Mutating a nanobody against endoribonuclease YbeY

The target was YbeY from an Anaerolineae bacterium, a member of an enzyme family involved in ribosomal RNA maturation. The site spanned several strands, neighboring helices and an adjoining loop. No binder here was ever made or tested, so all structures and binding effects are computed predictions.

Target sequence: MPLEIDVQIDEVFEEQVALDGLRAAVEVTLLREGITSAGVSVMVGSDDLLHQLNLDYRGIDAPTDVLSFSAQEDAEDAAAQFVIAPEALEFLGDVVISFPYAARQASAAGHSTAREMHLLAIHGTLHLLGYDHATAEEEAVMWAKQDEILASLPAEE

Starting nanobody, 118 residues: QVQLQESGGGLVQAGGSLRLSCAASGYRVIILISGWYRQAPGKEREFVAAIRLVGYTFYADSVKGRFTISRDNAKNTVYLQMNSLKPEDTAVYYCAARGARRGAPVYWGQGTQVTVSS

Co-folded model of the target and the binder:
Amino acid sequence: MPLEIDVQIDEVFEEQVALDGLRAAVEVTLLREGITSAGVSVMVGSDDLLHQLNLDYRGIDAPTDVLSFSAQEDAEDAAAQFVIAPEALEFLGDVVISFPYAARQASAAGHSTAREMHLLAIHGTLHLLGYDHATAEEEAVMWAKQDEILASLPAEE
Amino acid sequence: QVQLQESGGGLVQAGGSLRLSCAASGYRVIILISGWYRQAPGKEREFVAAIRLVGYTFYADSVKGRFTISRDNAKNTVYLQMNSLKPEDTAVYYCAARGARRGAPVYWGQGTQVTVSS
Repeated sequence: MPLEIDVQIDEVFEEQVALDGLRAAVEVTLLREGITSAGVSVMVGSDDLLHQLNLDYRGIDAPTDVLSFSAQEDAEDAAAQFVIAPEALEFLGDVVISFPYAARQASAAGHSTAREMHLLAIHGTLHLLGYDHATAEEEAVMWAKQDEILASLPAEE
Repeated sequence: QVQLQESGGGLVQAGGSLRLSCAASGYRVIILISGWYRQAPGKEREFVAAIRLVGYTFYADSVKGRFTISRDNAKNTVYLQMNSLKPEDTAVYYCAARGARRGAPVYWGQGTQVTVSS
């Protein structure tokens, strides 16, 4: 199988998150972007986890909803490549999502937590593919892709 | 900052098993990826296995199906279960890890000897 999408959900959230829905959101994103052979990992965790990762990675001492860790950025550092296997060339990276943060955002936006989780998975996957929103032009492109992908997913019951 | 300590090495007969452990201590940076390298005398250090924060694993072709990498987050420890050992697995095994911080260095342990007799 050319797409390998691993989803791990913190035990405390397992009954609140549909694993297959998250896998589908990532898979559809990759396929729509023309990627038919890749590995992606998704982790659903707590505010504390995302808080610490946000501080470590971006230097921001606050929780956040989603972070992406590109394996391709690891390949740019020759010393770091000692940890990365040769077959990792097709591994894109990790997407880490806070369930509690997503639930609060969903409530504030007036839609389901499941929809918010799908949006964050799509968002994080686009970041692994090199999309960014540092400028208004980049932001508009990325959001249009997110909306398009989200609309193509099955409606939840 | 981060200290890595390997254990579990030793002498074992071909076909036997060993389990290596790598305990991380010191600064509480979340480890994004950790794994194992090995170096036999007169050879370059080579990759063995790695595990990412979310559990995605990688293996060198020479060890696939025989070695299993795993992690116990509660103990801040990474394991390498080595089964069906061969004399060519003889090497010093080094634990390596890198945190999520941009520009973070790779941290290395001091190594543990694994010797597989024929």

Numbering runs sequentially along each chain and follows no antibody scheme. In the starting model, the nanobody's CDR1 loop lay against target Q52, L53, D56 and F69. CDR2 covered the strands around target S41 and D94, along with nearby F91, while CDR3 reached target Y57, D74 and A80. The binder's framework residues Y37 and F47 met the target loop around V83. In each round, a script mutated the best design so far. Mutations always refer to the binder.

1. My read on Y59I in CDR2 with R101L in CDR3 was a probable loss in predicted affinity. Binder Y59 had grazed target E87, and isoleucine made no lasting contact. Binder R101 had brushed target D56 and Y57, while leucine brushed only D56. Removing polar groups near acidic residues may have cost something, but such faint contacts explained little. The starting design stayed.

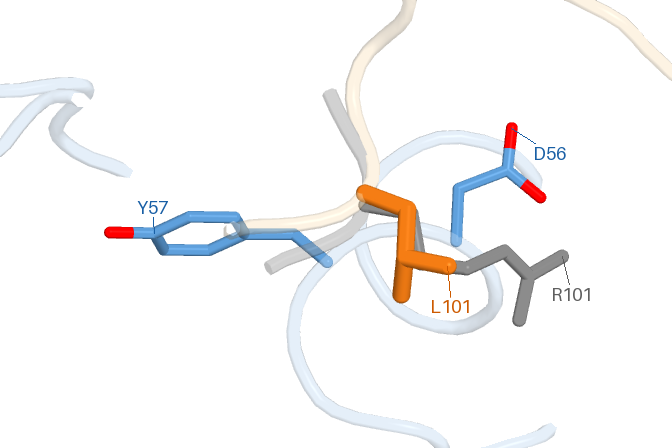
R101L beside target D56 and Y57, with the old side chain gray, the new one orange and target residues blue. In every panel, a dashed line is a polar contact in that particular model; the description keeps to bonds found in a majority of the models.

2. Carrying A50T, R52W and G55Q in CDR2 and R101S in CDR3, the binder was predicted to attach far less firmly. It could no longer be placed reliably on the target. Binder R52 had formed a salt bridge with target D94 and rested against F91, whereas the other mutated residues had made little or no contact. Trading that charge pair for a bulky, neutral ring was the likeliest cause, though it was not isolated. All were discarded.

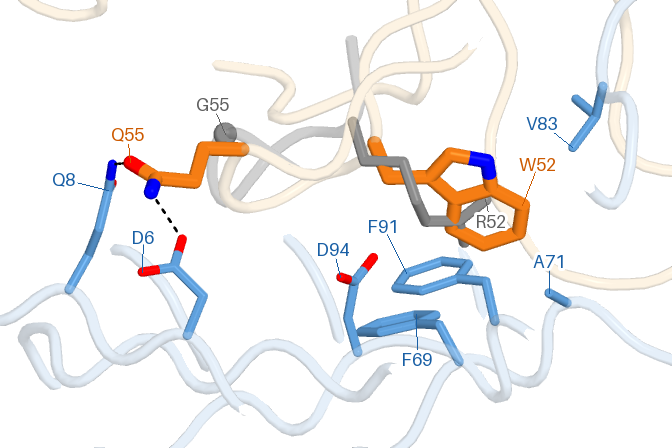
R52W and G55Q with target residues including F69, F91 and D94.

3. Swapped into the best design so far, V106I in CDR3 left predicted binding about the same. Valine had skimmed target A79 and A80, and the larger isoleucine reached target F82. Elsewhere, binder F47 lost target A85, and binder D61 came near the similarly charged target E87, which may have offset the new hydrophobic contact. The mutation was not kept.

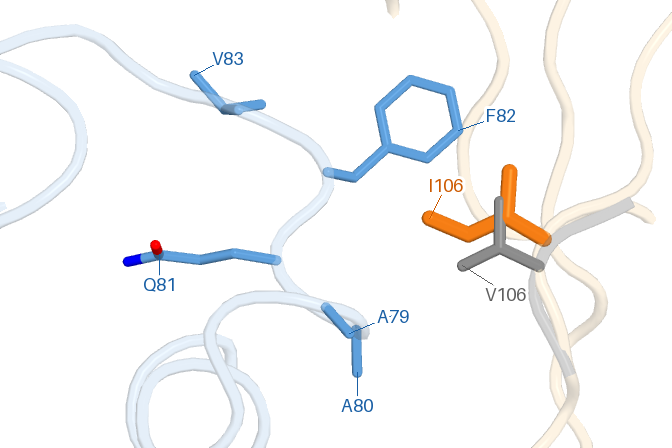
V106I beside target A79, A80 and F82.

4. For I30T and S34N in CDR1 with F58D and Y59K in CDR2, the prediction was a large loss in affinity. No dependable binding arrangement emerged. Binder I30 had nestled against target Q52 and L53, and binder F58 against target A88 and F91, while positions 34 and 59 had offered little contact. Making both hydrophobic residues polar plausibly removed important packing. The starting design remained the best.

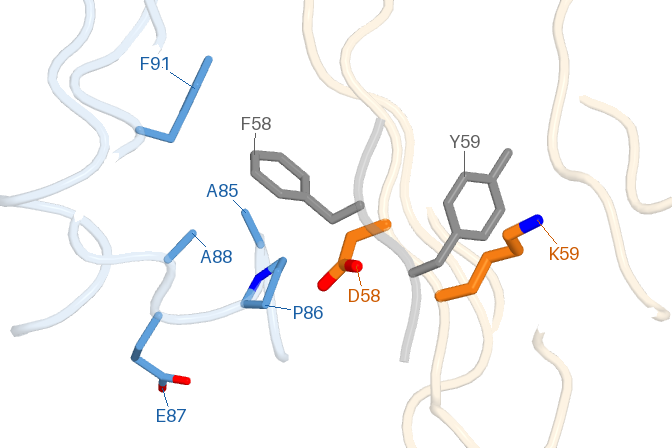
F58D and Y59K near target E87, A88 and F91.

5. With I30Y and F58K, the binder was expected to hold the target much more weakly. Its position was again too uncertain for new contacts to be read. Tyrosine might have been too bulky for the place binder I30 occupied on the target helix, and lysine offered no ring to lay against target F91. Either could have been responsible, and both were dropped.

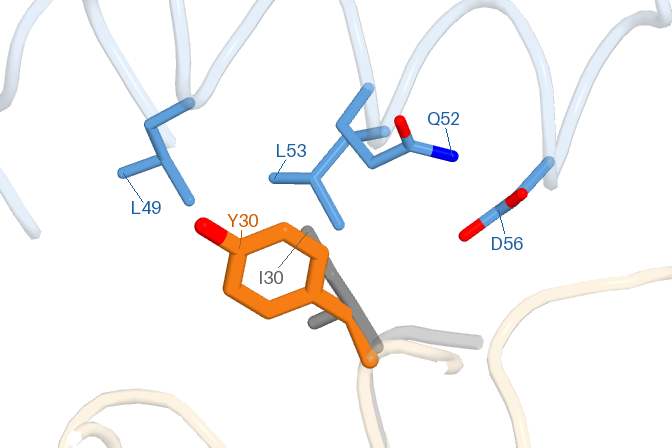
I30Y beside target L49, Q52, L53 and D56.

6. Introducing Y56F in CDR2 and A100V in CDR3 boosted predicted binding. Without its hydroxyl, the binder's ring at 56 stayed on target S41 and F91 but exchanged D6 for E4. Binder V100 settled against target D56 and F69, which alanine had only grazed, suggesting a better-filled gap. Binder R52 also gained a hydrogen bond to the target F69 backbone. The credit could not be divided, and both mutations were carried forward.

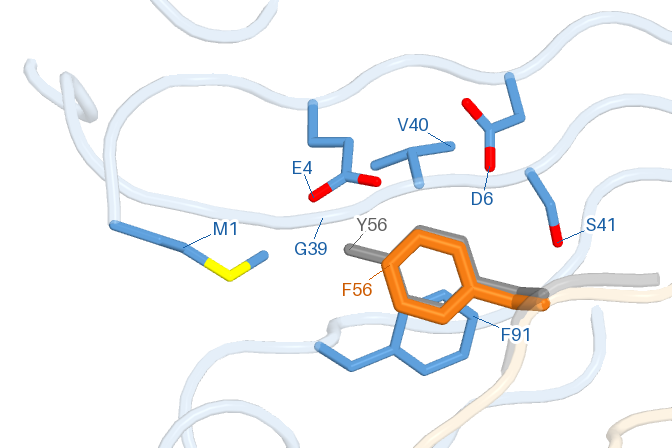
Y56F with target E4, D6, S41 and F91.

7. My read on S34P in CDR1 with V54I, F56L and F58L in CDR2 was a steep drop in predicted affinity. The modelled complex became unreliable. Binder V54 had fitted against target S41, V42, M43 and D94, and both phenylalanines had leaned on target F91. The CDR2 replacements were all hydrophobic, so shape may have mattered, or proline may have distorted the binder's backbone. None was retained.

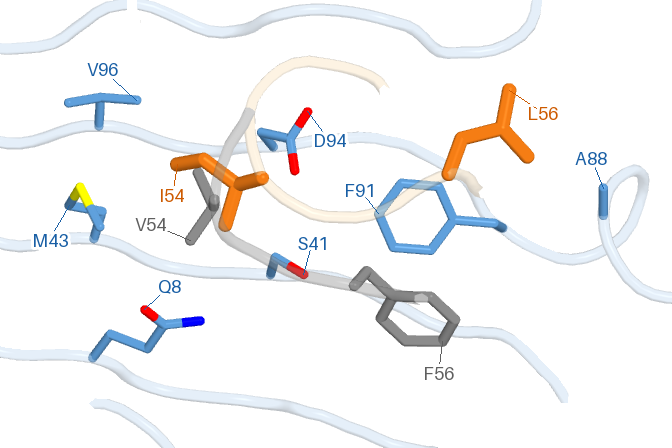
V54I and F56L with target S41, M43, F91 and D94.

8. Carrying L53Y and F56L in CDR2, the binder was predicted to attach less firmly. The larger residue at binder position 53 left target F69 for target L49 and L53. Leucine at 56 kept target F91 but lost E4 and S41. Binder R52 also gave up its hydrogen bond to the target F69 backbone, suggesting that CDR2 sat less snugly. The round 6 design stayed.

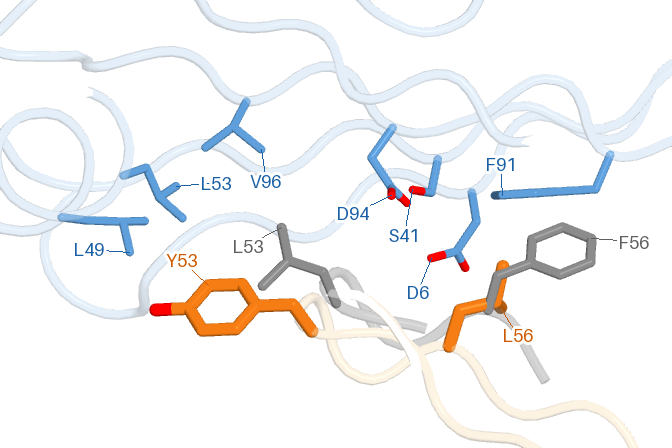
F56L and L53Y with target S41, L49, L53 and F91.

9. Placed in the best design so far, I33F in CDR1 made no real difference to predicted binding. Both side chains lay against target F82, and binder W108 and F47 picked up contacts with target F82 and A85, respectively. The position apparently had room for a ring without benefiting from it. Isoleucine was kept.

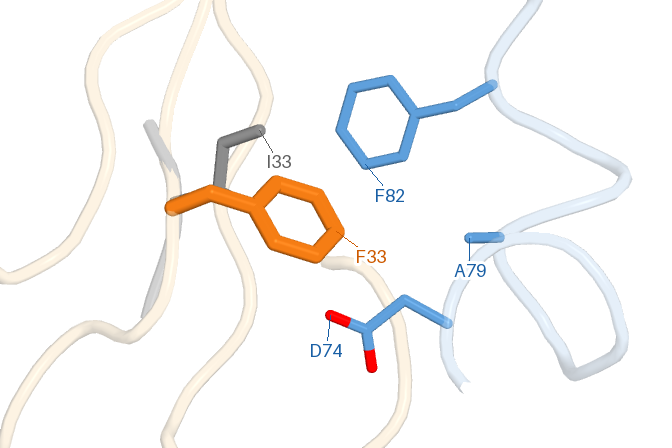
I33F beside target D74, A79 and F82.

10. For F56R in CDR2, the prediction was a probable gain in affinity. Phenylalanine had touched target E4, S41 and F91 but could not pair with a charge. Arginine formed salt bridges with target E4 and D6 while staying against F91. Its long carbon chain and positive tip appeared well suited to an aromatic residue bordered by acids. As the only mutation, F56R earned the credit and was carried forward.

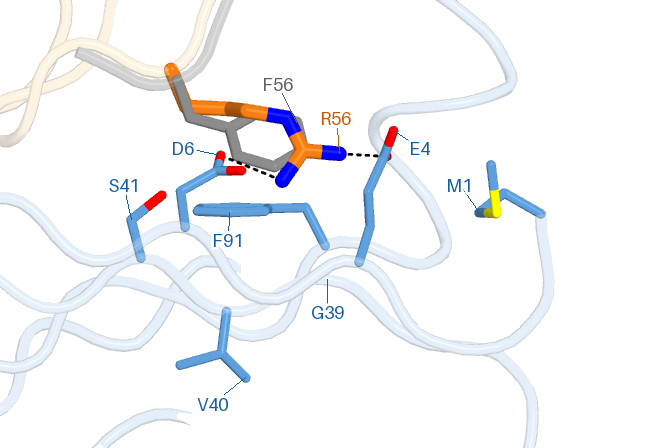
F56R with target E4, D6, S41 and F91.

11. With L53W in CDR2 and R98K, V100T and R102P in CDR3, the binder was expected to attach far less firmly. Binder W53 lost target F69 and reached L49 and V96. Lysine at 98 kept the positive charge but not the salt bridge to target D74, so arginine's reach may have mattered. Binder T100 lost target D56, and P102 traded a salt bridge with target E73 for contact with Y57. No single cause stood out, and the set was rejected.

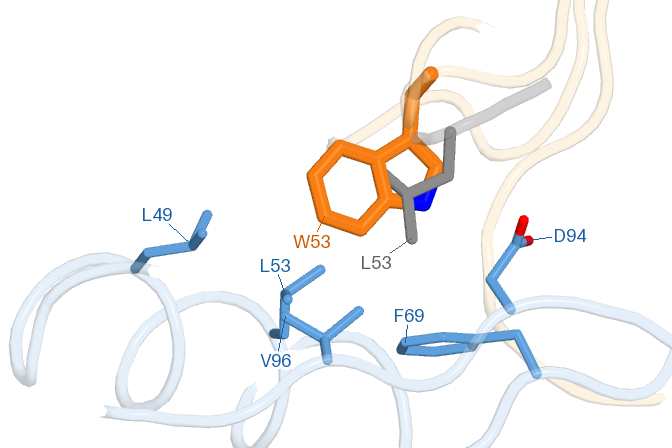
L53W with target L49, L53, F69 and V96.

12. Swapped into the best design so far, I30Y and R56L severely impaired predicted binding. Binder I30 had touched target Q52 and L53 and hydrogen-bonded through its backbone to target D56, but tyrosine held none of these. Leucine at 56 still touched target D6 and F91 but could not form salt bridges. Losing attachments in both CDR1 and CDR2 probably explained the size of the drop. The round 10 design stayed.

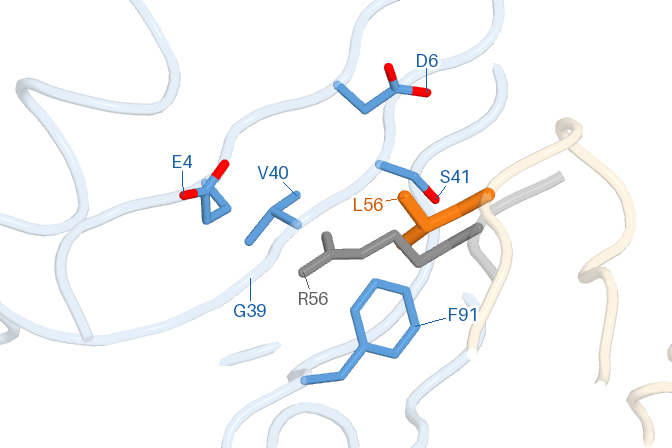
R56L with target E4, D6 and F91.

13. My read on I30L and L32R in CDR1 with V54S and Y59W in CDR2 was a loss in predicted affinity. Binder L30 preserved isoleucine's contacts, R32 kept target F69 and added salt bridges to E73 and D74, and W59 remained peripheral. Binder S54 hydrogen-bonded to target D94 but lost valine's contacts with S41 and M43 and its backbone bond to Q8. The new polar pairings seemingly could not make up for that lost fit, and the mutations were dropped.

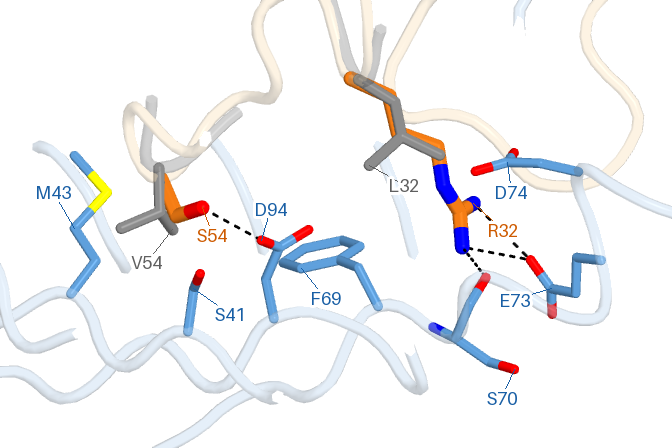
V54S and L32R with target S41, M43, E73, D74 and D94.

14. Carrying S34M in CDR1, the binder was predicted to attach less firmly. Serine had made no consistent contact, and methionine merely brushed target F82. However, binder R52 lost target A71 and its bond to the F69 backbone, and binder L53 also came off target F69. The larger side chain may have displaced CDR2 indirectly. Serine stayed.

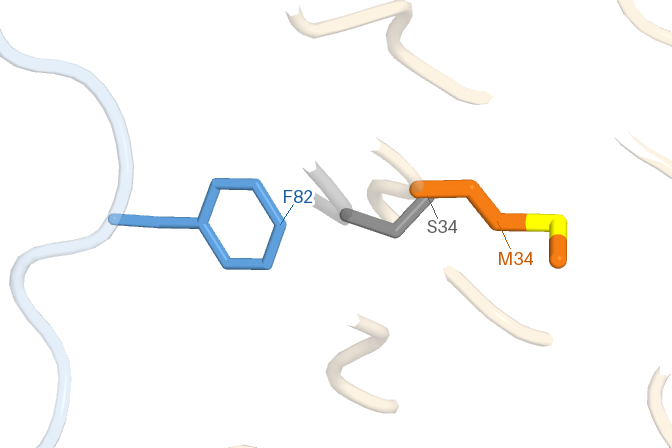
S34M beside target F82.

15. Introducing I30P, R56S, F58D and Y59F sharply impaired predicted binding. No trustworthy placement was found. Proline lacks a backbone NH and could have disrupted binder position 30's bond to target D56. Serine could not replace binder R56's salt bridges, and aspartate put a negative charge where binder F58 had met target E87, A88 and F91. Y59F altered only a marginal contact. The blame could not be apportioned, and all were discarded.

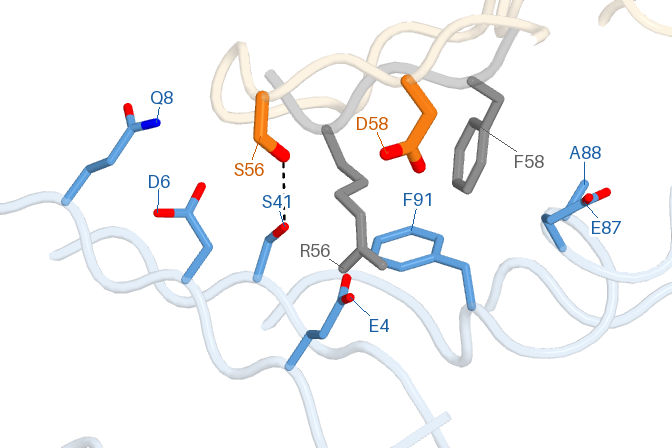
R56S and F58D with target E4, D6, E87 and F91.

16. For R52V, L53I and V54M in CDR2 with R102H in CDR3, the prediction was a large loss in affinity. Binder V52 kept target F91 but lost arginine's salt bridges to D74 and D94 and its bond to the F69 backbone. Binder I53 shifted toward target D94, M54 lost target Q8 and S41, and H102 lost the pairing with target E73. Leaving acidic D94 among nonpolar side chains was probably costly. The best design so far was unchanged.

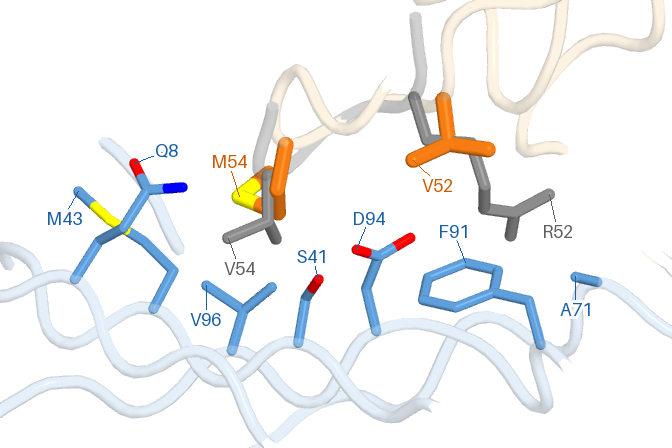
V54M and R52V with target S41, M43, F91 and D94.

17. With G99T, R101A, R102P and V106I, all in CDR3, the binder was expected to attach more firmly. Binder T99, like glycine, made no lasting contact, A101 only skimmed target D56, and I106 stayed against target F82. Binder P102 gave up the salt bridge to target E73 and rested on Y57. These contacts did not clearly explain the gain, though replacing glycine and adding proline may have stiffened the loop. All were carried forward, with none individually credited.

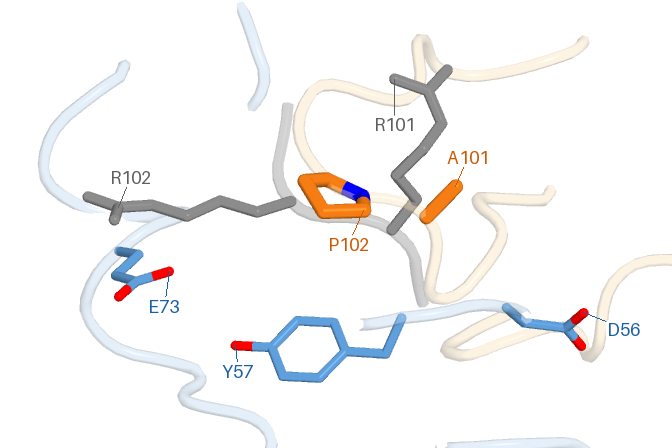
R102P and R101A with target D56, Y57 and E73.

18. Swapped into the best design so far, I33L and S34N in CDR1, F58L in CDR2 and R98D in CDR3 greatly weakened predicted binding. Binder L33 moved from target F82 to V83 and I84, and N34 lost serine's faint touch on F82. Binder L58 lost target V83, A88 and F91. At 98, a salt bridge to target D74 became a meeting of like charges, and the bond to the target A80 backbone vanished. Repulsion and lost packing probably both contributed, and the set was rejected.

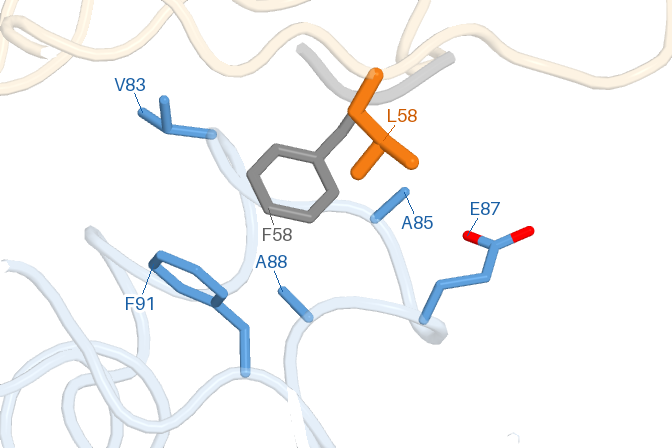
F58L with target V83, A85, E87, A88 and F91.

The best design overall came from round 17. It differed from the start by Y56R, G99T, A100V, R101A, R102P and V106I, and was predicted to bind far better, with a confidently modelled interface.

Final sequence: QVQLQESGGGLVQAGGSLRLSCAASGYRVIILISGWYRQAPGKEREFVAAIRLVGRTFYADSVKGRFTISRDNAKNTVYLQMNSLKPEDTAVYYCAARTVAPGAPIYWGQGTQVTVSS

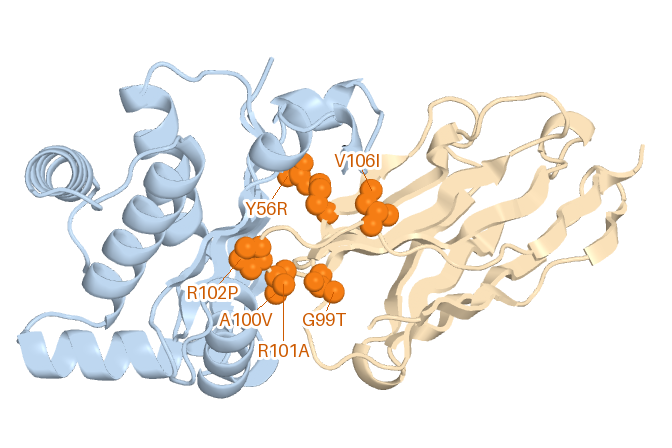
The final complex, with the target pale blue, the binder pale orange and side chains that differ from the start as orange spheres.

Against this target, the predictions favored arginines that met acidic residues, surrounded by closely fitted hydrophobic side chains. The clearest case was binder R56, which paired with target E4 and D6 while lying on F91. The better designs also kept binder R52 facing target D94 and R98 facing target D74, though these were only ever mutated alongside other positions.

For packing, the predictions favored binder I30 on the helix at target Q52 and L53, a compact V54 against target S41 and M43, and an aromatic F58 against target A88 and F91. Binder L32, L53 and V100 gathered around target F69. Target F82 accepted isoleucine or phenylalanine at binder position 33, and valine or isoleucine served about equally at 106. Binder P102 against target Y57 belonged to a favorable CDR3 combination, without being shown to help alone.

The predictions argued against enlarging binder S34 to methionine. With less certainty, since the mutations came in groups, they disfavored large rings at binder positions 30 and 53, loss of the ring at 58, neutral residues at 52 and an acid at 98. Extra contacts or salt bridges did not guarantee a gain, and the favored designs were those that kept CDR2 seated against the target's strands and F69.